Designing a nanobody against a DUF1330 domain

The site on this DUF1330 domain-containing protein from Parvibaculaceae poses a mixed chemical problem. A helix, strands and loops bring greasy side chains together with charges of both signs and exposed backbone. A binder has to cover the nonpolar parts while giving any polar group it buries a partner to replace the water it loses.

The target sequence, which may be one domain of a larger protein, is: MTAYVVWEATIPDMGKMQAYAEKVGATLEAYGGRYLVRLGETDLREGSLGEHTGRVMLEFPDMETARAWYTSDMYQAIVALRADNASGNLYFMQGV

The starting nanobody is: EVQLVESGGGLVQAGGSLRLSCVASGINVGISVMAWYRQPPGNERDWVATIIGAYTFYADSVKGRFTVSRDNAKNTLYLQMNSLEPEDTATYYCWDNDNKIWGQGTLVTVSS

A model of the two together, with the target as the first chain:
């Protein structure tokens, strides 16, 4: 069953995210992940986006693979490049 | 193969405007992290602007004067440069942050 990773993001200075942006793709390829949404337009129709209005969504083959990607040495080696330069919430969701 | 080809550079008087284009092939500019950099004569390459998704970001030195945009149907990135100053003289480069690919550059000379 397909799994998704969602990041609800605030990025004050995109220039500081450049190193992460150029390295994360290889980690996704290694685990079969791909971008579905990469800070595209969000058209709010109901409710509230909350504090963090940017949205990134990744797709993985299953939840086990998404977890393996996130905890991998490969991803953990670069995670600080994102986490130190942005704020937000990151979580995994089981697809259908 | 990924390629980026800039155009639109030239000689312009201070206070003038230019629009630079970067035509991409082998990538989808709509989902890539794309940027403009510039290299003044005898200096390092400096960041100018970034576009990702619906978000744009600018170096302080160009805010309010430069606008980055894209046309996804033409797979083309743009840099609209207004109120140009002699300090804006540089070779301007298109950058694909995901694939780490530079274009060839286009020279902008701003005369006083």
């Amino acid at each position: 069953m397909t799994a998704y990773v969602v990041w609800e993001a605030t990025i004050p200075d995109m220039g500081k995210m450049q190193a992460y942006a150029e390295k994360v793709g290889a980690t996704l390829e290694a685990y079969g992940g791909r971008y579905l949404v990469r800070l595209g337009e969000t058209d709010l129709r109901e409710g509230s986006l909350g504090e963090h209005t940017g949205r990134v969504m990744l797709e993985f083959p299953d939840m086990e693979t998404a977890r393996a990607w996130y905890t991998s040495d490969m991803y953990q080696a670069i995670v600080a490049l994102r986490a130190d330069n942005a704020s937000g919430n990151l979580y995994f969701m089981q697809g259908v | 193969e990924v390629q980026l080809v800039e155009s639109g550079g030239g000689l312009v008087q201070a206070g003038g405007s230019l629009r630079l284009s970067c035509v991409a092939s082998g990538i989808n500019v709509g989902i890539s992290v794309m940027a403009w950099y510039r290299q003044p004569p005898g200096n390092e390459r400096d960041w100018v602007a970034t576009i990702i998704g619906a978000y744009t970001f600018y170096a302080d030195s160009v805010k309010g004067r430069f606008t980055v945009s894209r046309d996804n149907a033409k797979n083309t990135l743009y840099l609209q440069m207004n109120s140009l100053e002699p300090e804006d003289t540089a070779t301007y480069y298109c950058w694909d942050n995901d694939n780490k690919i530079w274009g060839q550059g286009t020279l902008v000379t701003v005369s006083s």

Residues are numbered sequentially along each chain, without an antibody numbering scheme. All structures are models, and the effects on binding are predicted from their interfaces rather than measured.

At the outset, the binder's CDR2 loop supplies nonpolar contacts: Ile52, Tyr55 and Phe57 lie against a patch that includes the target's Met14 and Leu39, and Ala54 forms a backbone-to-backbone hydrogen bond with Leu39. In CDR3, Asp98 makes a salt bridge with the target's Arg38, while Asn97 and Lys100 meet the target helix. Each mutant is compared with the parent sequence, meaning the best design so far.

V33L, in CDR1, is expected to enhance affinity. The valine only grazes the target's Ala21 and Arg38, and the longer leucine also brushes Met14 and Gln18. These contacts remain light, but the extra carbon may fill a little empty space. Leu33 joins the parent sequence.

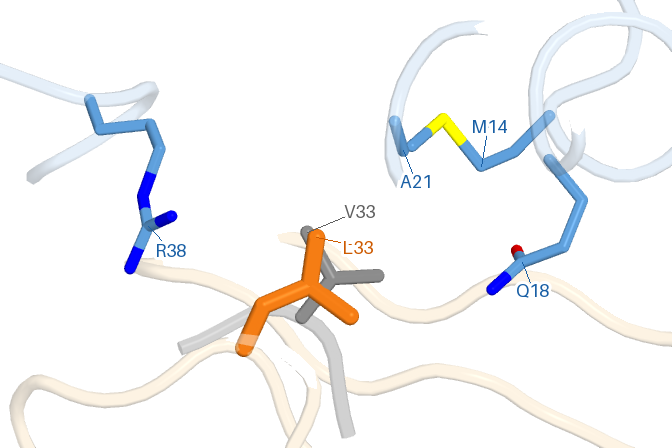
V33L is shown near the target's Met14, Gln18, Ala21 and Arg38, with the old side chain gray, the new one orange and target residues blue. The close-ups each come from a single predicted structure, whose polar contacts are dashed; the description keeps to bonds found in a majority of the models.

With N97D, in CDR3, predicted binding is greatly reduced. Asn97 hydrogen-bonds to the backbone of the target's Ala21 and rests against Glu22, whereas the mutant cannot be placed reliably on the target. Aspartate has nearly the same shape, but it lacks the amide's hydrogen-bond donor and would bring negative charge next to a glutamate. Asn97 stays.

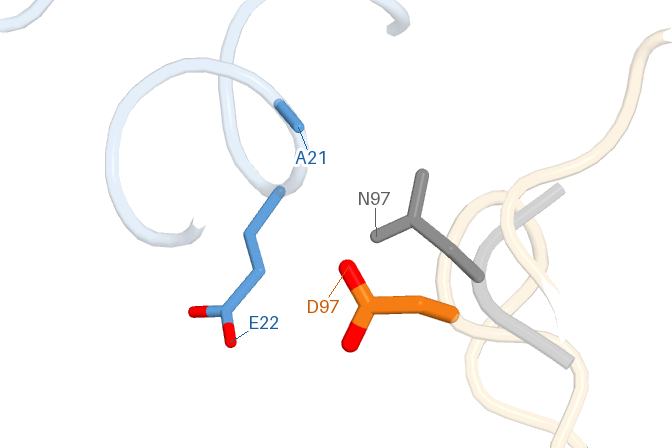
N97D is shown with the target's Ala21 and Glu22.

I52P/F57A is expected to reduce affinity sharply. In the parent's CDR2, Ile52 lies against the target's Arg38 and Leu39, and Phe57 covers Met14. The mutant has no dependable binding position. Proline restricts the backbone and alanine removes a whole ring, so either could be responsible. Neither is kept.

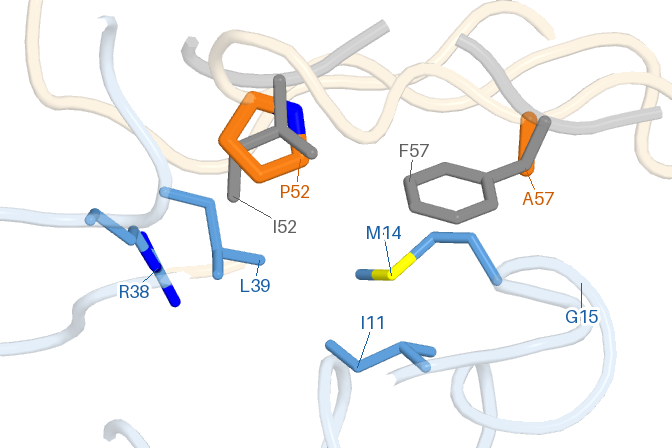
I52P/F57A is shown with the target's Ile11, Met14, Gly15, Arg38 and Leu39.

For S32A/Y55I, predicted binding is much reduced. Ser32 in CDR1 makes only glancing contact with the target's Arg38, while Tyr55 in CDR2 sits on Leu39. No convincing complex emerges for the mutant. A branched isoleucine may be a poor substitute for a flat ring, though the serine's loss could also matter. The parent sequence stands.

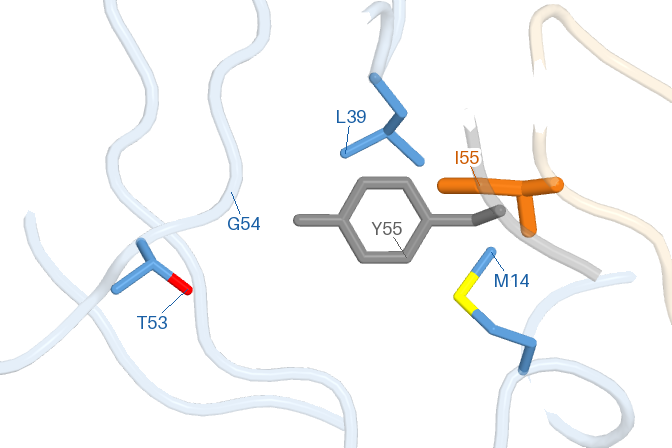
Y55I is shown with the target's Met14, Leu39, Thr53 and Gly54.

N97R is expected to reduce affinity greatly. A positive charge might seem a good match for the target's Glu22, but the model gives no trustworthy arrangement to replace the asparagine's contacts with Ala21 and Glu22. Since both charges fare badly here, the position probably needs a compact, neutral group that can bond to the backbone. Asn97 is retained.

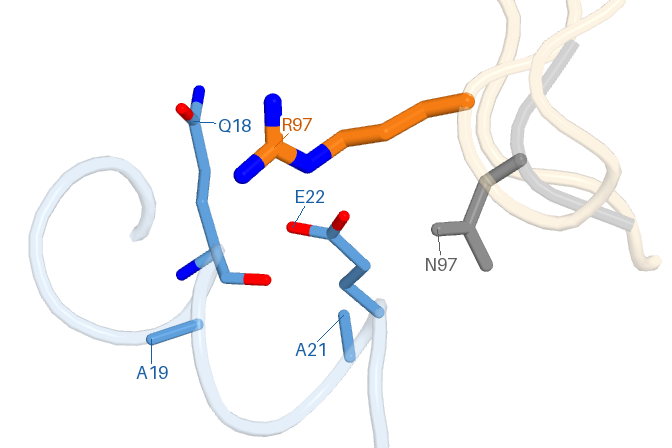
N97R is shown with the target's Gln18, Ala19, Ala21 and Glu22.

Predicted binding is greatly improved by Y55F. The ring keeps its contact with the target's Leu39 and now also lies against the target's Thr53 and Gly54, while the binder's Ala54 gains contact with Gly40. Only a hydroxyl has been removed. Burying a hydroxyl without a good partner is costly, so its removal plausibly lets the ring and its loop settle closer. Phe55 is carried forward.

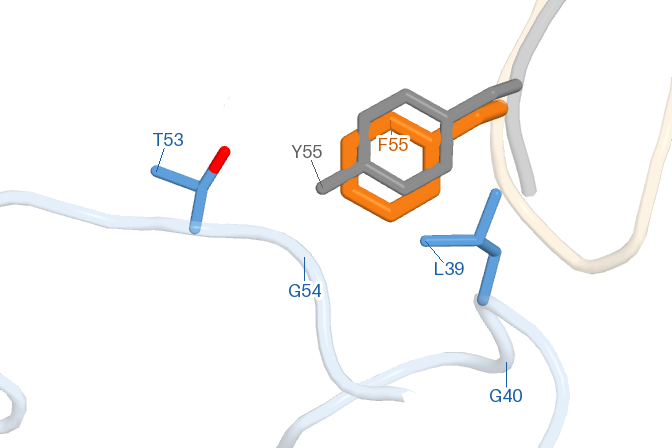
Y55F is shown with the target's Leu39, Gly40, Thr53 and Gly54.

A54G/D98Q is expected to reduce affinity by a wide margin. The binder's Ala54 bonds to the backbone of the target's Leu39 and touches Gly40 and Glu41, and Asp98 pairs with Arg38. The mutant's placement is uncertain. Glycine may loosen CDR2, and neutral glutamine cannot form a salt bridge, but the two effects cannot be separated. Both mutations are dropped.

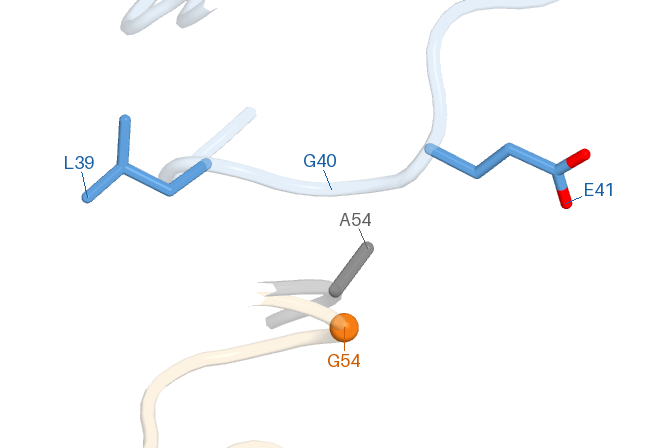
A54G is shown with the target's Leu39, Gly40 and Glu41, the mutant laid onto the parent's pose.

K100D, in CDR3, leaves predicted binding greatly reduced. Lys100 lies along the target's Glu22 and hydrogen-bonds to its backbone, whereas aspartate holds no lasting contact. Elsewhere, the binder's Ala54, Phe55 and Asn97 lose their packing against the target's Gly40, Thr53 and Ala21, respectively. A short acid probably lacks the reach and donor group needed here, and Glu22 may repel it. Lys100 stays.

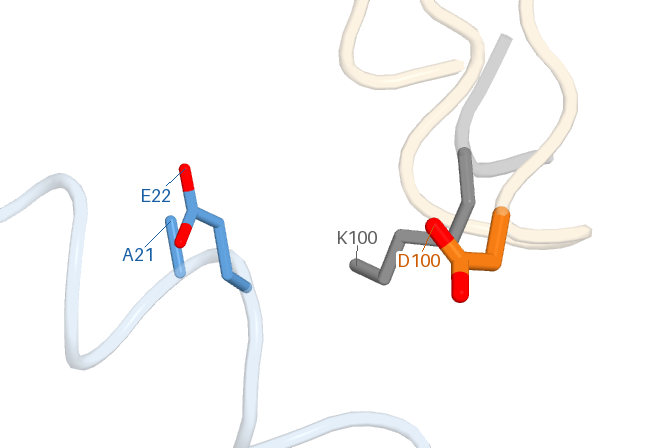
K100D is shown with the target's Ala21 and Glu22.

F55H/F57I is expected to reduce affinity. The binder shifts on the target. His55 touches Met14 and Leu39 but gives up the target's Thr53 and Gly54, and Ile57 leaves Ile11 to lie on Met14, Gly15 and Gln18. The framework's Trp47 loses its hold on those same helix residues, despite new target contacts from CDR1. A more polar ring at 55 or the missing ring at 57 could explain the result, and neither mutation is adopted.

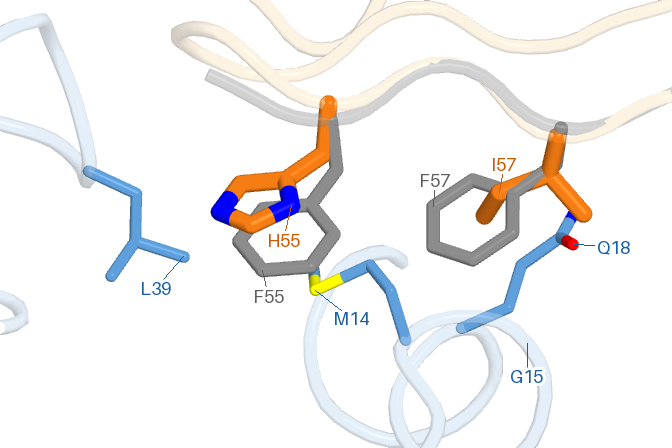
F55H/F57I is shown with the target's Met14, Gly15, Gln18 and Leu39, the parent laid onto the new pose.

With F57W/K100G, predicted binding is reduced. Tryptophan keeps the contacts with the target's Ile11 and Met14, reaches Asp13, and hydrogen-bonds to the backbone of Ile11 and Pro12. Other contacts appear too, including a bond from the binder's Asn97 to the backbone of Gln18. However, Gly100 lets go of Glu22, and Trp47 again comes off the helix. These losses appear to outweigh the gains, though tryptophan's own effect is unknown. The parent sequence is unchanged.

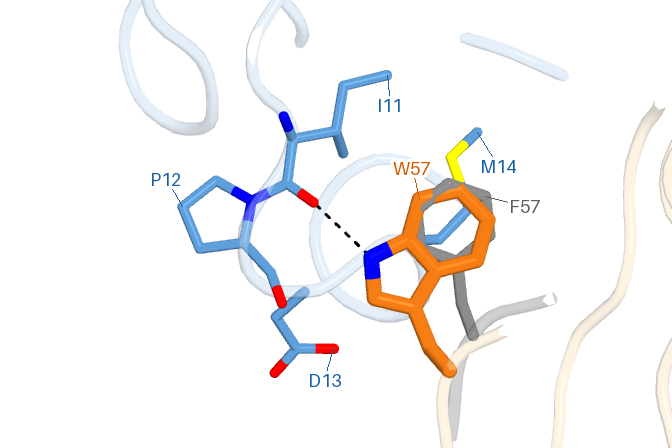
F57W is shown with the target's Ile11, Pro12, Asp13 and Met14.

F57M is expected to reduce affinity substantially. As with isoleucine, the binder shifts, and residue 57 abandons the target's Ile11 for Met14, Gly15 and Gln18, which Trp47 no longer touches. Added contacts from the binder's Ile31, Leu33 and Ile52 do not compensate. Methionine is nonpolar too, so this single mutation suggests that the size and shape of the phenyl ring matter. Phe57 is kept.

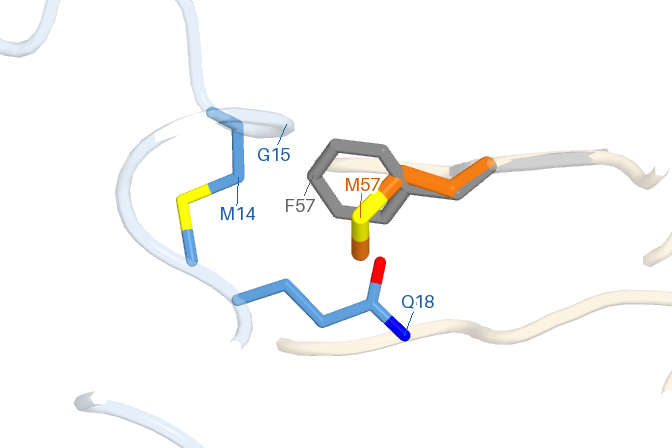
F57M is shown with the target's Met14, Gly15 and Gln18, the parent laid onto the new pose.

N97D is tried again, now alongside Phe55, and predicted binding is greatly reduced. In this parent, Asn97 touches the target's Ala21 and Glu22 and hydrogen-bonds to the backbone of both. Aspartate once more yields no reliable complex, so the better CDR2 does not seem to offset the loss of the amide. Asn97 remains.

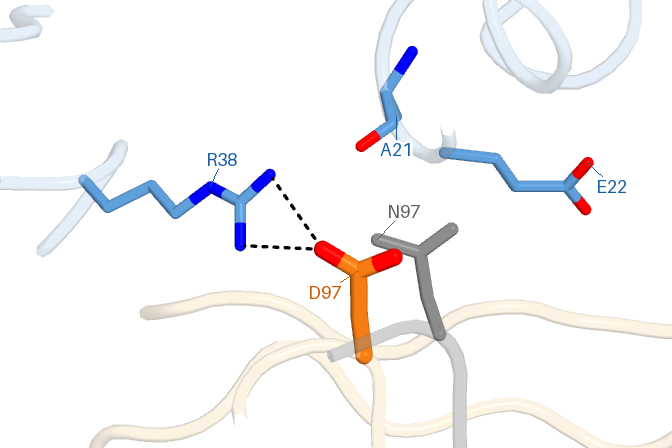
N97D is shown with the target's Ala21, Glu22 and Arg38.

K100S is expected to reduce affinity. Serine loses the lysine's packing and hydrogen bond at the target's Glu22, although the binder's Ile31 gains a backbone hydrogen bond to Arg38. Serine is uncharged, so repulsion cannot be the whole explanation at this position, and it is probably too short to reach. The mutation is discarded.

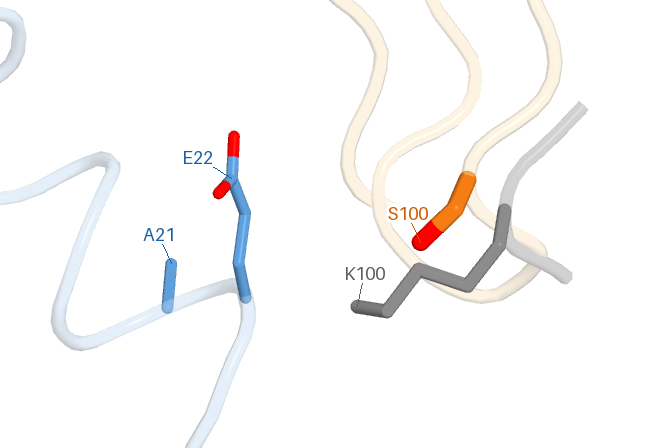
K100S is shown with the target's Ala21 and Glu22.

Predicted binding is sharply reduced by I52Y. Isoleucine fits against the target's Arg38 and Leu39, but with tyrosine the model finds no credible way to seat the binder. The space probably suits a compact aliphatic side chain and cannot take a long aromatic one. Tyrosine is not adopted.

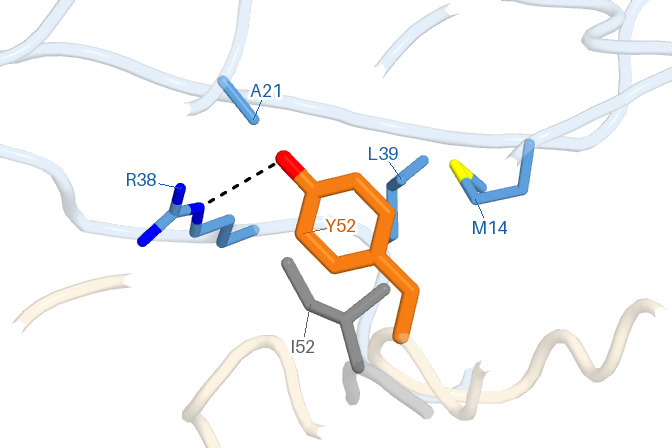
I52Y is shown with the target's Met14, Ala21, Arg38 and Leu39.

K100N is expected to reduce affinity greatly. Asparagine makes no persistent target contact, and the binder's Asn97 loses its bond to the backbone of Glu22. The binder's Ala54 and Phe55 also slip off the target's Gly40 and Thr53. Every replacement at 100 is shorter than lysine and lacks its positive charge, so either property may be what counts. Lys100 is preserved.

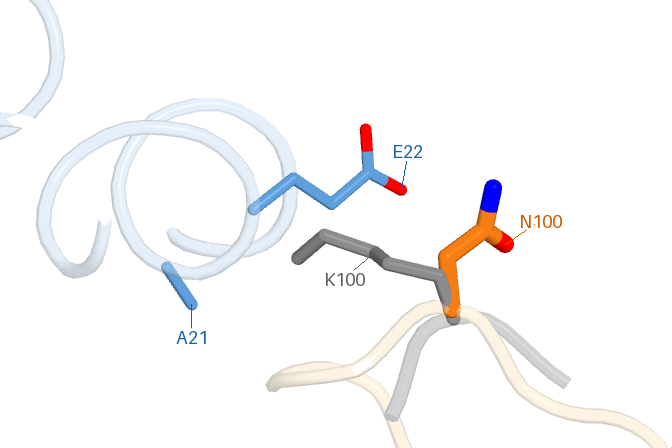
K100N is shown with the target's Ala21 and Glu22.

For G53E, in CDR2, predicted binding is reduced. The binder's Gly53 sits lightly beside the target's Arg38, Leu39 and Gly40, and glutamate presses on Leu39 and Gly40 without forming a salt bridge to Arg38. The binder also gains the Ile31 backbone bond to Arg38 and a contact from Phe57 to Leu39. These additions do not explain the decline, which may reflect strain in a loop shaped around glycine. Gly53 stays.

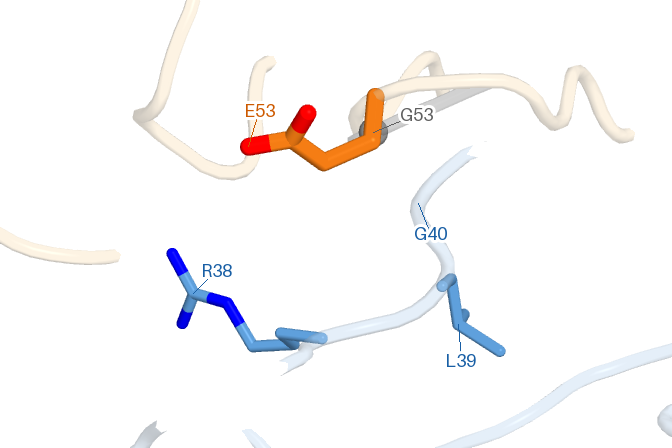
G53E is shown with the target's Arg38, Leu39 and Gly40.

I31T/I52V is expected to enhance affinity. In CDR1, Ile31 only skims the target's Arg38, whereas Thr31 makes a backbone hydrogen bond to it. The smaller Val52 retains its contacts with Arg38 and Leu39, and the binder's Phe57 now reaches Leu39. Trimming these side chains may allow a closer fit, but neither mutation can be credited alone, and the same new contacts also occur in mutants that fare worse. Both enter the parent sequence.

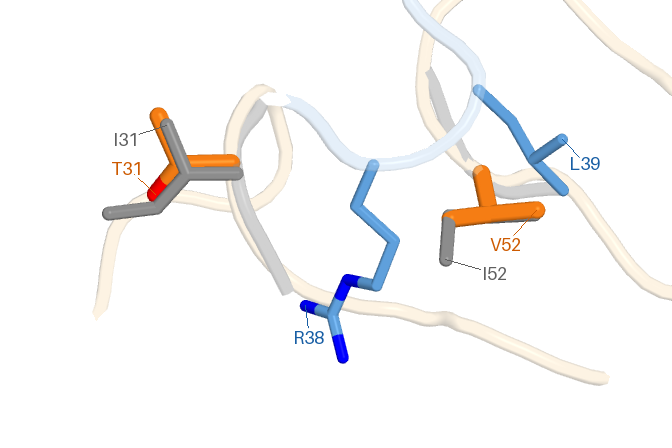
I31T/I52V is shown with the target's Arg38 and Leu39.

G53L leaves predicted binding greatly reduced. Like glutamate, leucine turns the glycine's light touch into packing against the target's Leu39 and Gly40. Since a charged and a nonpolar side chain both do worse, the likelier cause is crowding or the loss of glycine's backbone freedom. Gly53 is retained.

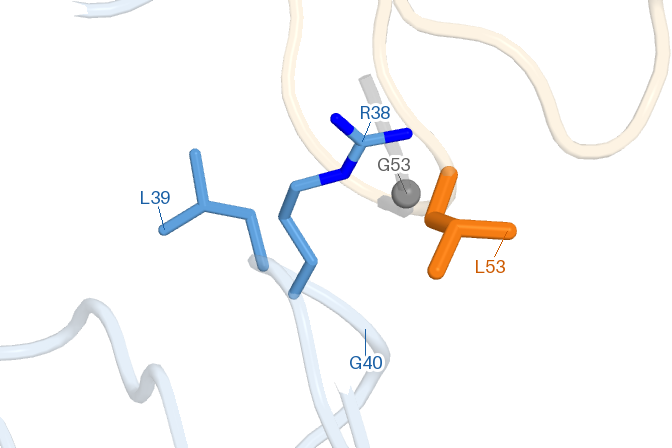
G53L is shown with the target's Arg38, Leu39 and Gly40.

The best design overall carries I31T/V33L/I52V/Y55F. Its interface is modelled with confidence, and its predicted binding is greatly improved over the start.

Its sequence is: EVQLVESGGGLVQAGGSLRLSCVASGINVGTSLMAWYRQPPGNERDWVATIVGAFTFYADSVKGRFTVSRDNAKNTLYLQMNSLEPEDTATYYCWDNDNKIWGQGTLVTVSS

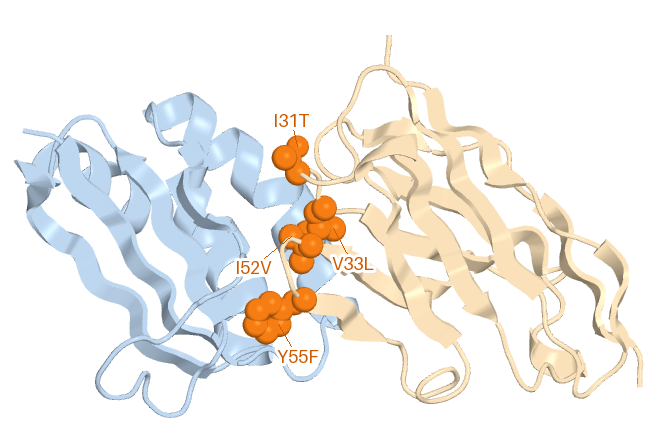
The final complex is shown with the target pale blue, the binder pale orange and the side chains that differ from the start as orange spheres.

The predictions favor a close nonpolar fit around the target's Met14 and Leu39. On the binder, that means phenylalanine at 55, without a hydroxyl, phenylalanine at 57, and a compact branched residue at 52. Glycine is preferred at 53, next to Ala54 and its backbone bond to Leu39. Leucine is favored over valine at 33, and Thr31 is supported only together with Val52. In the framework, Trp47 covers the target helix while Tyr37 and Thr50 hydrogen-bond to its Gln18.

At the polar contacts, the predictions favor a neutral amide at binder position 97 for the backbone of the target's Ala21 and Glu22, and a long, positive lysine at 100 beside Glu22. Asp98 is worth keeping for its salt bridge to the target's Arg38, although it is never changed alone. The models argue against charge at 97, short side chains at 100, bulk at 52 or 53, and changes at 57 that go with Trp47 leaving the helix. Extra contacts are no guarantee of better predicted binding, and the mutants that fare best here make small adjustments while preserving the main contacts already in place.